User: The surface this antibody Fv covers consists of two helices and the loops leading into them, on the sulfurtransferase TusA from Rhodobacterales.

Target: MEPTLTIDARGLLCPLPVLKLQKRIKSLAAGNVLELIADDPAAVIDVPHYCNESGNELVKTEERETSTAYFVRKIA

Starting design: VH: EVQLQQSGAELVKPGASVKLSCTASGFLNERTIFHWVKQRPEQGLEWIGRILYSLGYAKYDPKFQGKATITADTSSNSAYLQLSSLTSEDTAVYYCSRSDGSFELEYWGQGTLVTVSA VL: DIQMTQSPSSLSASLGGKVTITCKASQDIEDFLAWYQHKPGKGPRLLIHYTNILAPGIPSRFSGSGSGRDYSFSISNLEPEDIATYYCLQILRYPTFGGGTKLEIK

The two are predicted to dock like this:
Amino acid sequence: MEPTLTIDARGLLCPLPVLKLQKRIKSLAAGNVLELIADDPAAVIDVPHYCNESGNELVKTEERETSTAYFVRKIA
Amino acid sequence: EVQLQQSGAELVKPGASVKLSCTASGFLNERTIFHWVKQRPEQGLEWIGRILYSLGYAKYDPKFQGKATITADTSSNSAYLQLSSLTSEDTAVYYCSRSDGSFELEYWGQGTLVTVSA
Amino acid sequence: DIQMTQSPSSLSASLGGKVTITCKASQDIEDFLAWYQHKPGKGPRLLIHYTNILAPGIPSRFSGSGSGRDYSFSISNLEPEDIATYYCLQILRYPTFGGGTKLEIK
């Protein structure tokens, strides 16, 4: 999956990764996918919660060696 | 409405440990984070660390590694700050604060005075 | 760590007047800055977050601005209840507070 935008939020503490996601996703067109890379373990809760509240879709998560990538689709 | 009630003032001897509590009234959710902040007499505020109460993941400012331990008890809606090996530098008011998602340090307790008598 | 330099350390102003407090970060903090009011015997109170967004219940005579490393906070139409110490807080990395500004109203 090729994201339209990647946010590198490694080293940031929750809720900061989601706040950066929330700011940047406003500029995307519906259907576009944003990749958020985070290493704070709390993001495993924070990102799905944001998606549920915002109506944007958590398409997949990808475990990496020292971080997790969250792929979020802008919905309308 | 969210309110945070902190435990009472402590007078302790150098070298001892102390454990402070912060209990939230009202609704907690899976994203609730408790923070601890230190204010020495006539000085500014310092962030100590925080805990994601649902999963118990704590993070600390490196300056407080080894000094502070933050824990949470989901059954009592409480977070705790334990300070070890107390010195006069630990005499301060300690605040707890809570964030629930989109904002940081939104709700604050009244503070707990810890006095380390040298 | 990100250092926050807050100015001035104290100030005195008249009722109905306006004051401005500044914070300078040691690096770009991407607008992740909040302002707090702190009165003796109470916990701090959030006034503004994300540089310029008022917290719920905070009157519009409080305002914030800035970007990058340079941020400002203003109170207009000063009231007696505004006597307090004010702090900025950056949250991009491990949170760090500015040194505080004591406000007196003469």

How should I read the substitutions?

Model: H: and L: mark the binder's heavy and light chains, each numbered sequentially, and unprefixed residues are the target's. Every structure and outcome reflects a model's prediction of the interface, not an experiment. Each design is compared with the parent sequence, the best so far. The starting Fv has no reliable placement on TusA.

User: What does H:R31Y in CDR-H1 do?

Model: It is predicted to weaken binding. A positive charge gives way to an aromatic ring, but neither version docks reliably, so contacts cannot explain the drop.

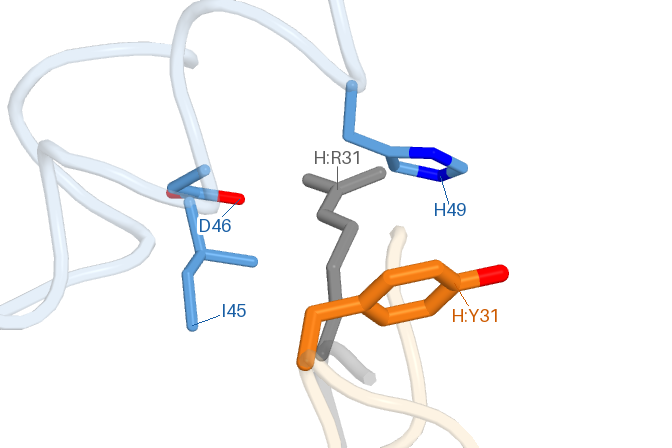
H:R31Y near target I45, D46 and H49, with the old side chain gray, the new one orange and target residues blue. Only one of the repeated predictions is pictured each time, with dashes for its possible hydrogen bonds; the description keeps to bonds found in a majority of the models.

User: And L:I91L in CDR-L3?

Model: It ranks about the same. The leucine grazes L16, but this swap between hydrophobic isomers brings no clear gain, and the parent sequence stays.

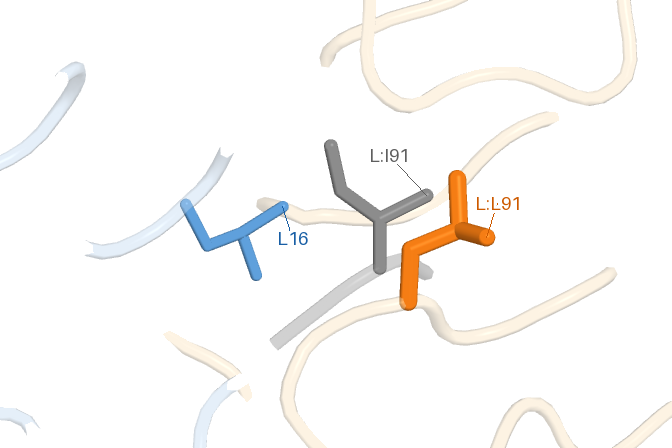
L:I91L beside target L16.

User: What about H:I33S, H:L55M and L:R93V together?

Model: This design ranks lower. It alters CDR-H1, CDR-H2 and CDR-L3, removing hydrophobic bulk at H:33 and a charge at L:93. The placement remains uncertain, leaving no contacts to interpret.

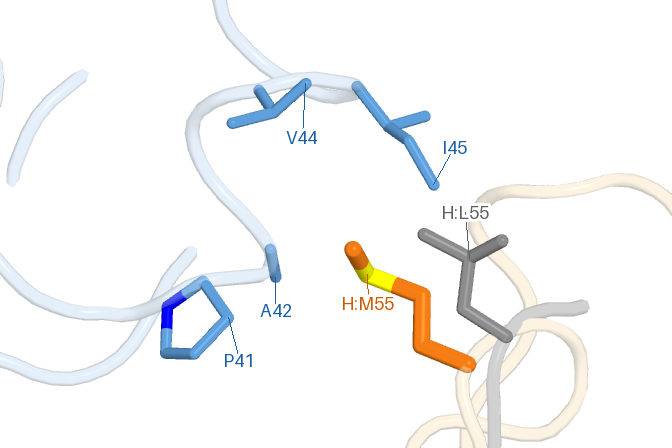
H:L55M with target P41, A42, V44 and I45.

User: How does H:S102R with L:F32E fare?

Model: The pair is predicted to diminish binding. It adds a positive charge to CDR-H3 and replaces a CDR-L1 ring with an acid. With docking still unresolved, the cause is unclear.

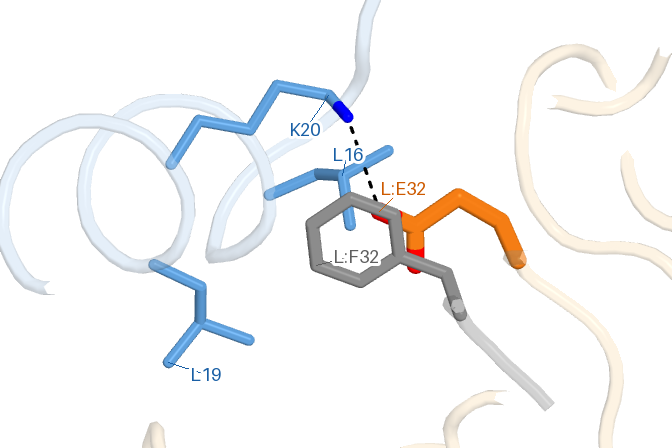
L:F32E with target L16, L19 and K20.

User: And H:L55I, H:G101Y and L:E30Y?

Model: That design is predicted to bind more weakly. Tyrosines enter CDR-H3 and CDR-L1 alongside a conservative CDR-H2 change, but no dependable interface emerges. The starting design remains the parent sequence.

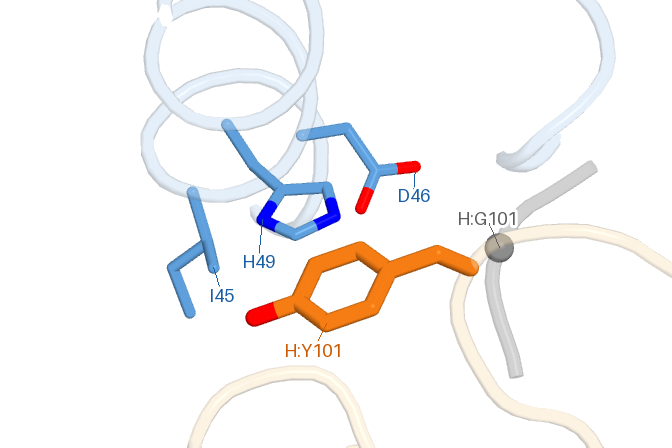
H:G101Y with target I45, D46 and H49.

User: What happens with H:F103P in CDR-H3?

Model: It is predicted to strengthen binding and becomes the parent sequence. The Fv now settles into a defined position, with the proline against P15 and L19, where the target's first loop turns into a helix. Its compact ring plausibly suits this nonpolar patch, and its restricted backbone may steady CDR-H3.

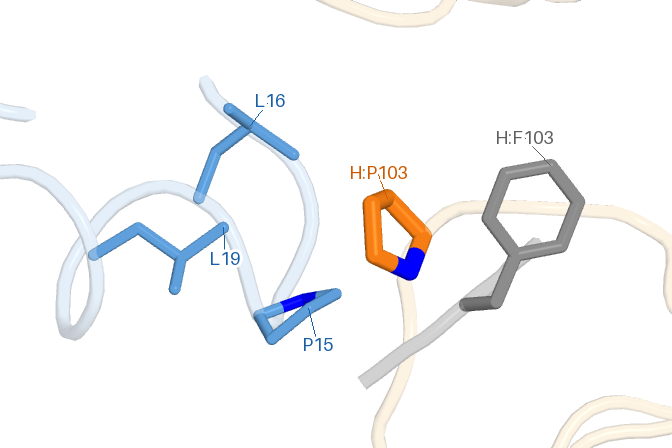
H:F103P with target P15, L16 and L19, the old binder overlaid on the new pose.

User: What about H:L52Y, H:L55I and H:S102T?

Model: This design ranks higher, and all three carry forward. In CDR-H2, H:L52 rests on A42, while the tyrosine also reaches I45 and hydrogen-bonds to D46. H:55 extends its contact from I45 to P41 and A42. H:102 only brushes P15 either way, and H:W47 loses contact with L13. Better coverage of the second helix probably helps, though no substitution is isolated.

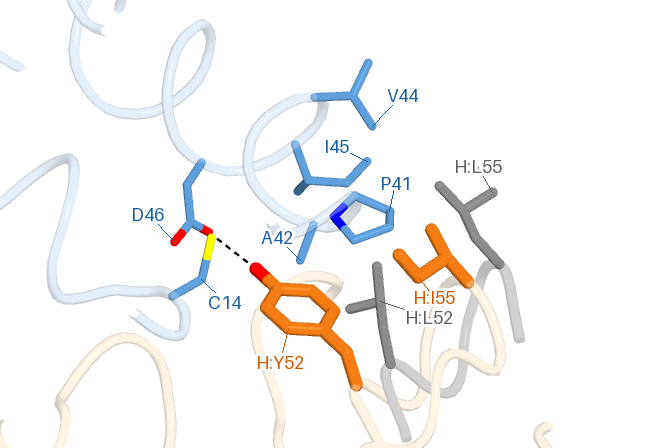
H:L52Y and H:L55I with target C14, P41, A42, V44, I45 and D46.

User: And H:Y57F, H:P103T and L:I91P?

Model: They are predicted to diminish binding sharply. H:57 in CDR-H2 keeps P41, and L:91 still grazes L16. Threonine at H:103 retains P15 and L16 but gives up the proline's contact with L19. L:R93 also leaves L12, while L:L92 gains L16. Losing the rigid H:P103 is a plausible cause, but the new proline could also distort CDR-L3.

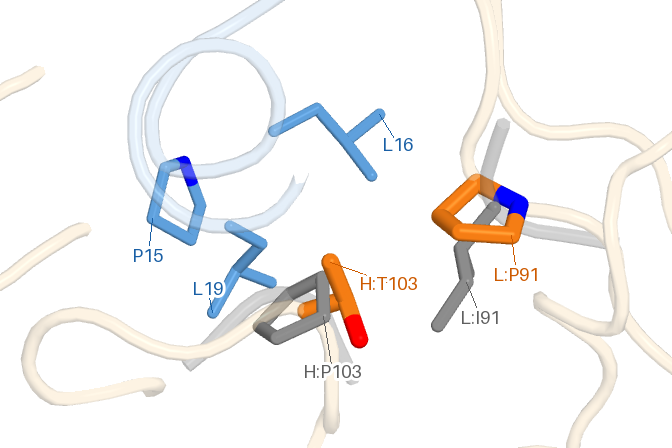
H:P103T and L:I91P with target P15, L16 and L19.

User: How about L:F32Y with L:I91V?

Model: The pair is predicted to boost binding and joins the parent sequence. L:F32 lies against L16 and L19, the tyrosine against L16 alone, and L:91 remains at the edge of L16. An aromatic ring suits that greasy neighbor, but the contacts do not explain the gain.

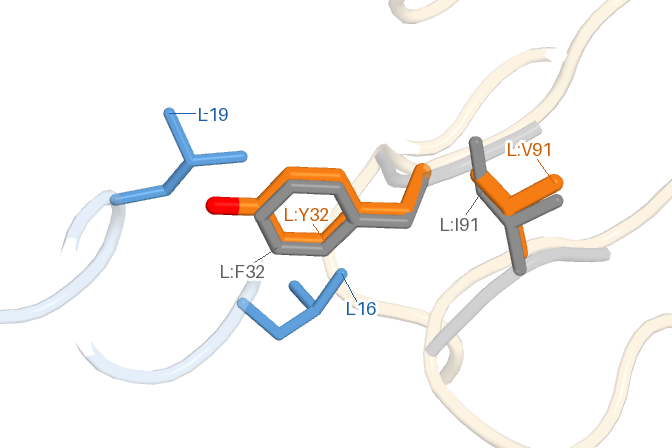
L:F32Y and L:I91V with target L16 and L19.

User: What do H:E30D, H:A58T and L:P95Y do?

Model: The design is predicted to bind more tightly, so all three are kept. The shorter acid in CDR-H1 still rests on I45, H:58 in CDR-H2 stays off the target, and L:95 in CDR-L3 now brushes L13. Elsewhere, H:Y57 gains D40 and L:Y50 hydrogen-bonds to K23, while H:R31 loses its salt bridge to D46 and H:Y52 its packing there. The benefit may come indirectly, from loops settling differently.

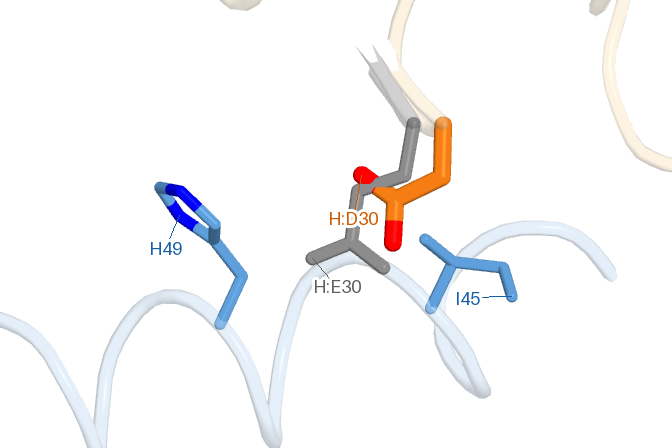
H:E30D with target I45 and H49.

User: And H:Y52L with H:S54R, both in CDR-H2?

Model: This ranks far lower. Leucine keeps A42 but has no hydroxyl to bond with D46, and arginine skims I45 just as serine does. H:Y57 loses D40, while L:L92 gains L12. The result fits a useful tyrosine hydrogen bond, although the bulky arginine may share the blame.

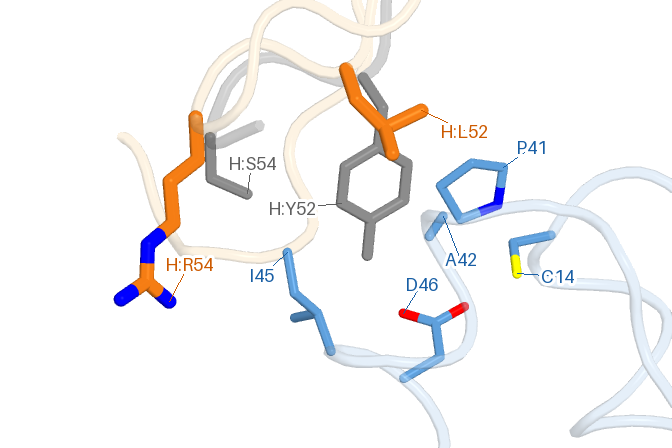
H:Y52L and H:S54R with target C14, P41, A42, I45 and D46.

User: What about H:I33W, H:R50S and L:Y94R?

Model: Together they are predicted to weaken binding greatly. H:R50 in CDR-H2 lies against L13, hydrogen-bonds to the C14 backbone and forms a salt bridge with D40, and serine does none of this. H:33, formerly just brushing C14, takes over the L13 and backbone contacts as tryptophan, but cannot supply the charge. L:94 grazes L13 either way.

The H:Y52 and L:Y50 hydrogen bonds and the H:I55 contact with A42 also disappear, though H:R31 pairs with D46 again. Leaving D40 without its partner is a likely contributor.

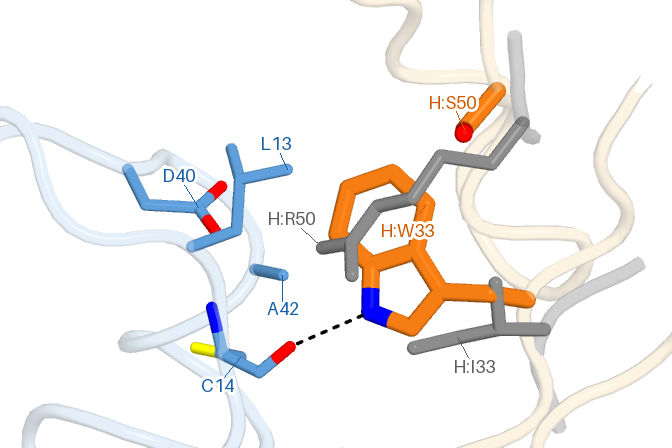
H:I33W and H:R50S with target L13, C14, D40 and A42.

User: How do L:I29V and L:T51A fare?

Model: Predicted binding is essentially unchanged, and neither is kept. These CDR-L1 and CDR-L2 positions make no lasting target contact before or after. The bond from L:Y50 to K23 disappears at no evident cost, suggesting it is dispensable.

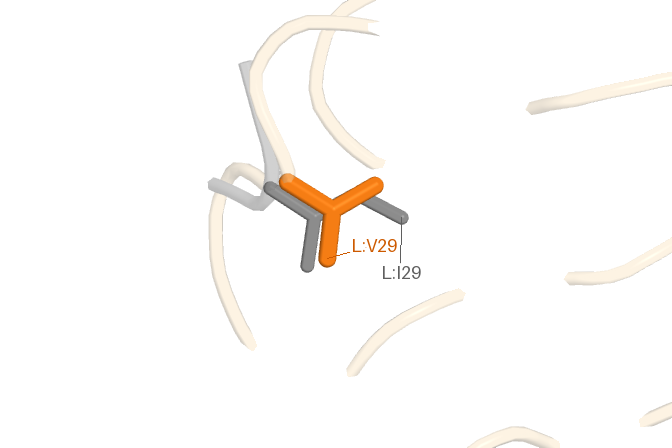
L:I29V, with no target residue close enough to draw.

User: And L:E30G in CDR-L1?

Model: It is predicted to diminish binding. The glutamate forms a salt bridge with K20 on the first helix, whereas glycine offers no contact, and H:R31 regaining D46 does not compensate. An acid seems to suit this spot, though glycine may also loosen the loop.

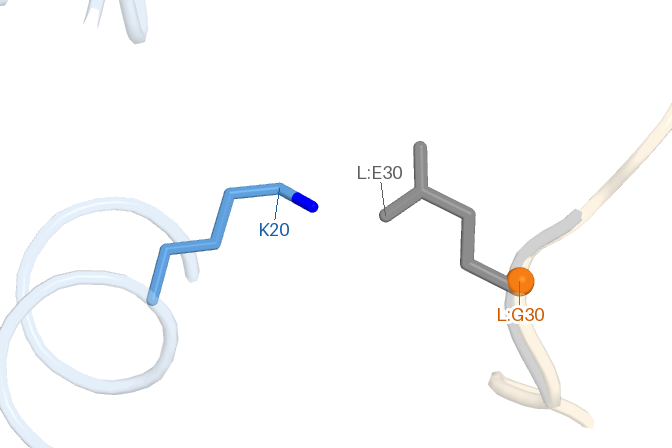
L:E30G beside target K20.

User: What about L:I29V alone?

Model: It ranks level with the parent sequence and is not kept. Neither side chain engages the target, and removing a methyl group appears to be tolerated.

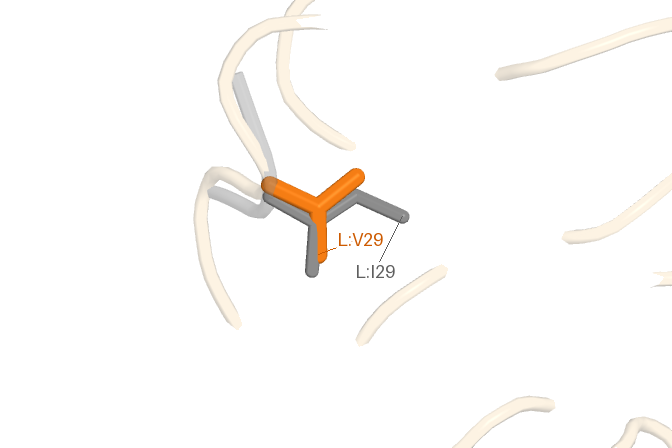
L:I29V, with no target residue within drawing range.

User: And H:D30L with H:R50K?

Model: This design is predicted to bind much more weakly. Lysine preserves the arginine's L13 contact and C14 backbone bond but misses the D40 salt bridge, and leucine makes less contact with I45 than aspartate does. H:R31 trades its H49 hydrogen bond for the D46 salt bridge, H:Y57 loses D40, and L:L92 gains L12. Arginine's longer, forked tip may be needed to reach C14 and D40 at once, although H:D30L could also contribute.

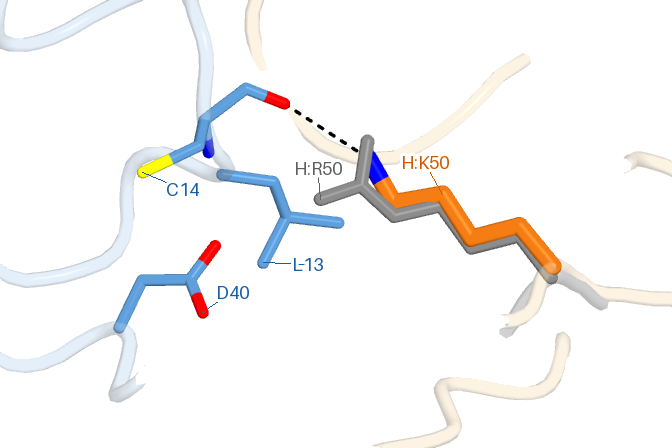
H:R50K with target L13, C14 and D40.

User: What about H:N29S, H:I55L and L:N52S?

Model: The design ranks lower. H:29 in CDR-H1 and L:52 in CDR-L2 stay clear of the target as either residue. At H:55, isoleucine covers P41 and A42, while leucine shifts to A42 and I45. H:Y57 moves from D40 to A42, and H:R31 regains D46. Isoleucine may fit the start of this helix better, but the serines could affect loop shape.

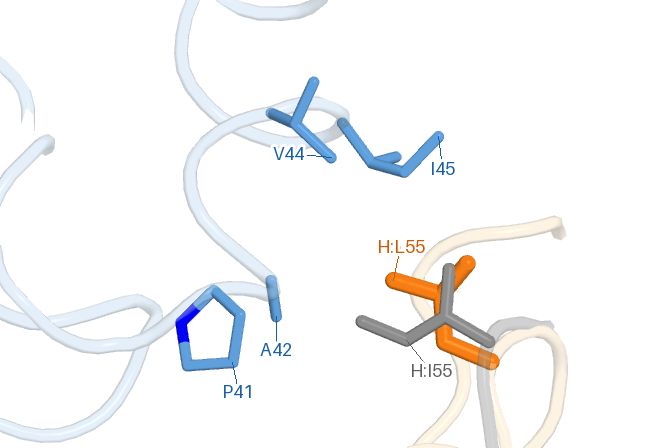
H:I55L with target P41, A42, V44 and I45.

User: Which design is best overall?

Model: It is the one carrying H:E30D, H:L52Y, H:L55I, H:A58T, H:S102T, H:F103P, L:F32Y, L:I91V and L:P95Y. It ranks far higher than the start and has a confidently predicted interface.

Final design: VH: EVQLQQSGAELVKPGASVKLSCTASGFLNDRTIFHWVKQRPEQGLEWIGRIYYSIGYTKYDPKFQGKATITADTSSNSAYLQLSSLTSEDTAVYYCSRSDGTPELEYWGQGTLVTVSA VL: DIQMTQSPSSLSASLGGKVTITCKASQDIEDYLAWYQHKPGKGPRLLIHYTNILAPGIPSRFSGSGSGRDYSFSISNLEPEDIATYYCLQVLRYYTFGGGTKLEIK

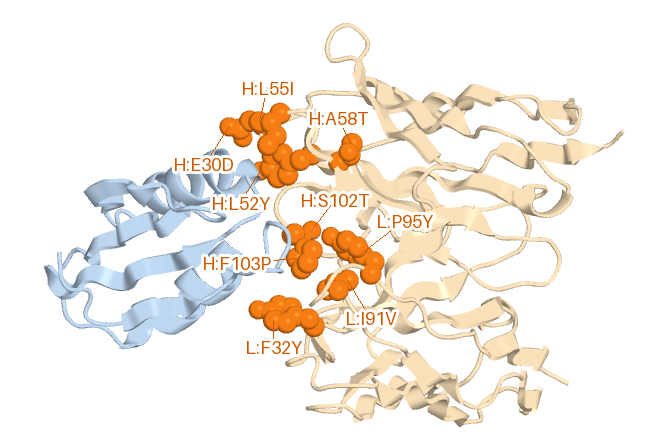
The final complex, with the target pale blue, the binder pale orange and side chains that differ from the start as orange spheres.

User: So what does this target want from a binder?

Model: The predictions favor nonpolar rings against P15, L16 and L19, above all proline at H:103, with tyrosine at L:32 beside it. They favor arginine at H:50, spanning L13, the C14 backbone and D40, while H:K59 and L:R93 rest on L13 and L12.

Along the second helix, they favor tyrosine at H:52 bonding to D46, isoleucine at H:55 over P41 and A42, and H:Y57 against D40 and P41. H:D30 meets I45, H:R31 bonds to H49, and an acid at L:30 complements K20.

They disfavor replacing H:R50, even with lysine, or giving up H:P103, H:Y52 or L:E30, although only H:103 and L:30 among these are tested singly. Avoid judging by one attractive contact, since the salt bridge from H:R31 to D46 returns in several designs that rank lower.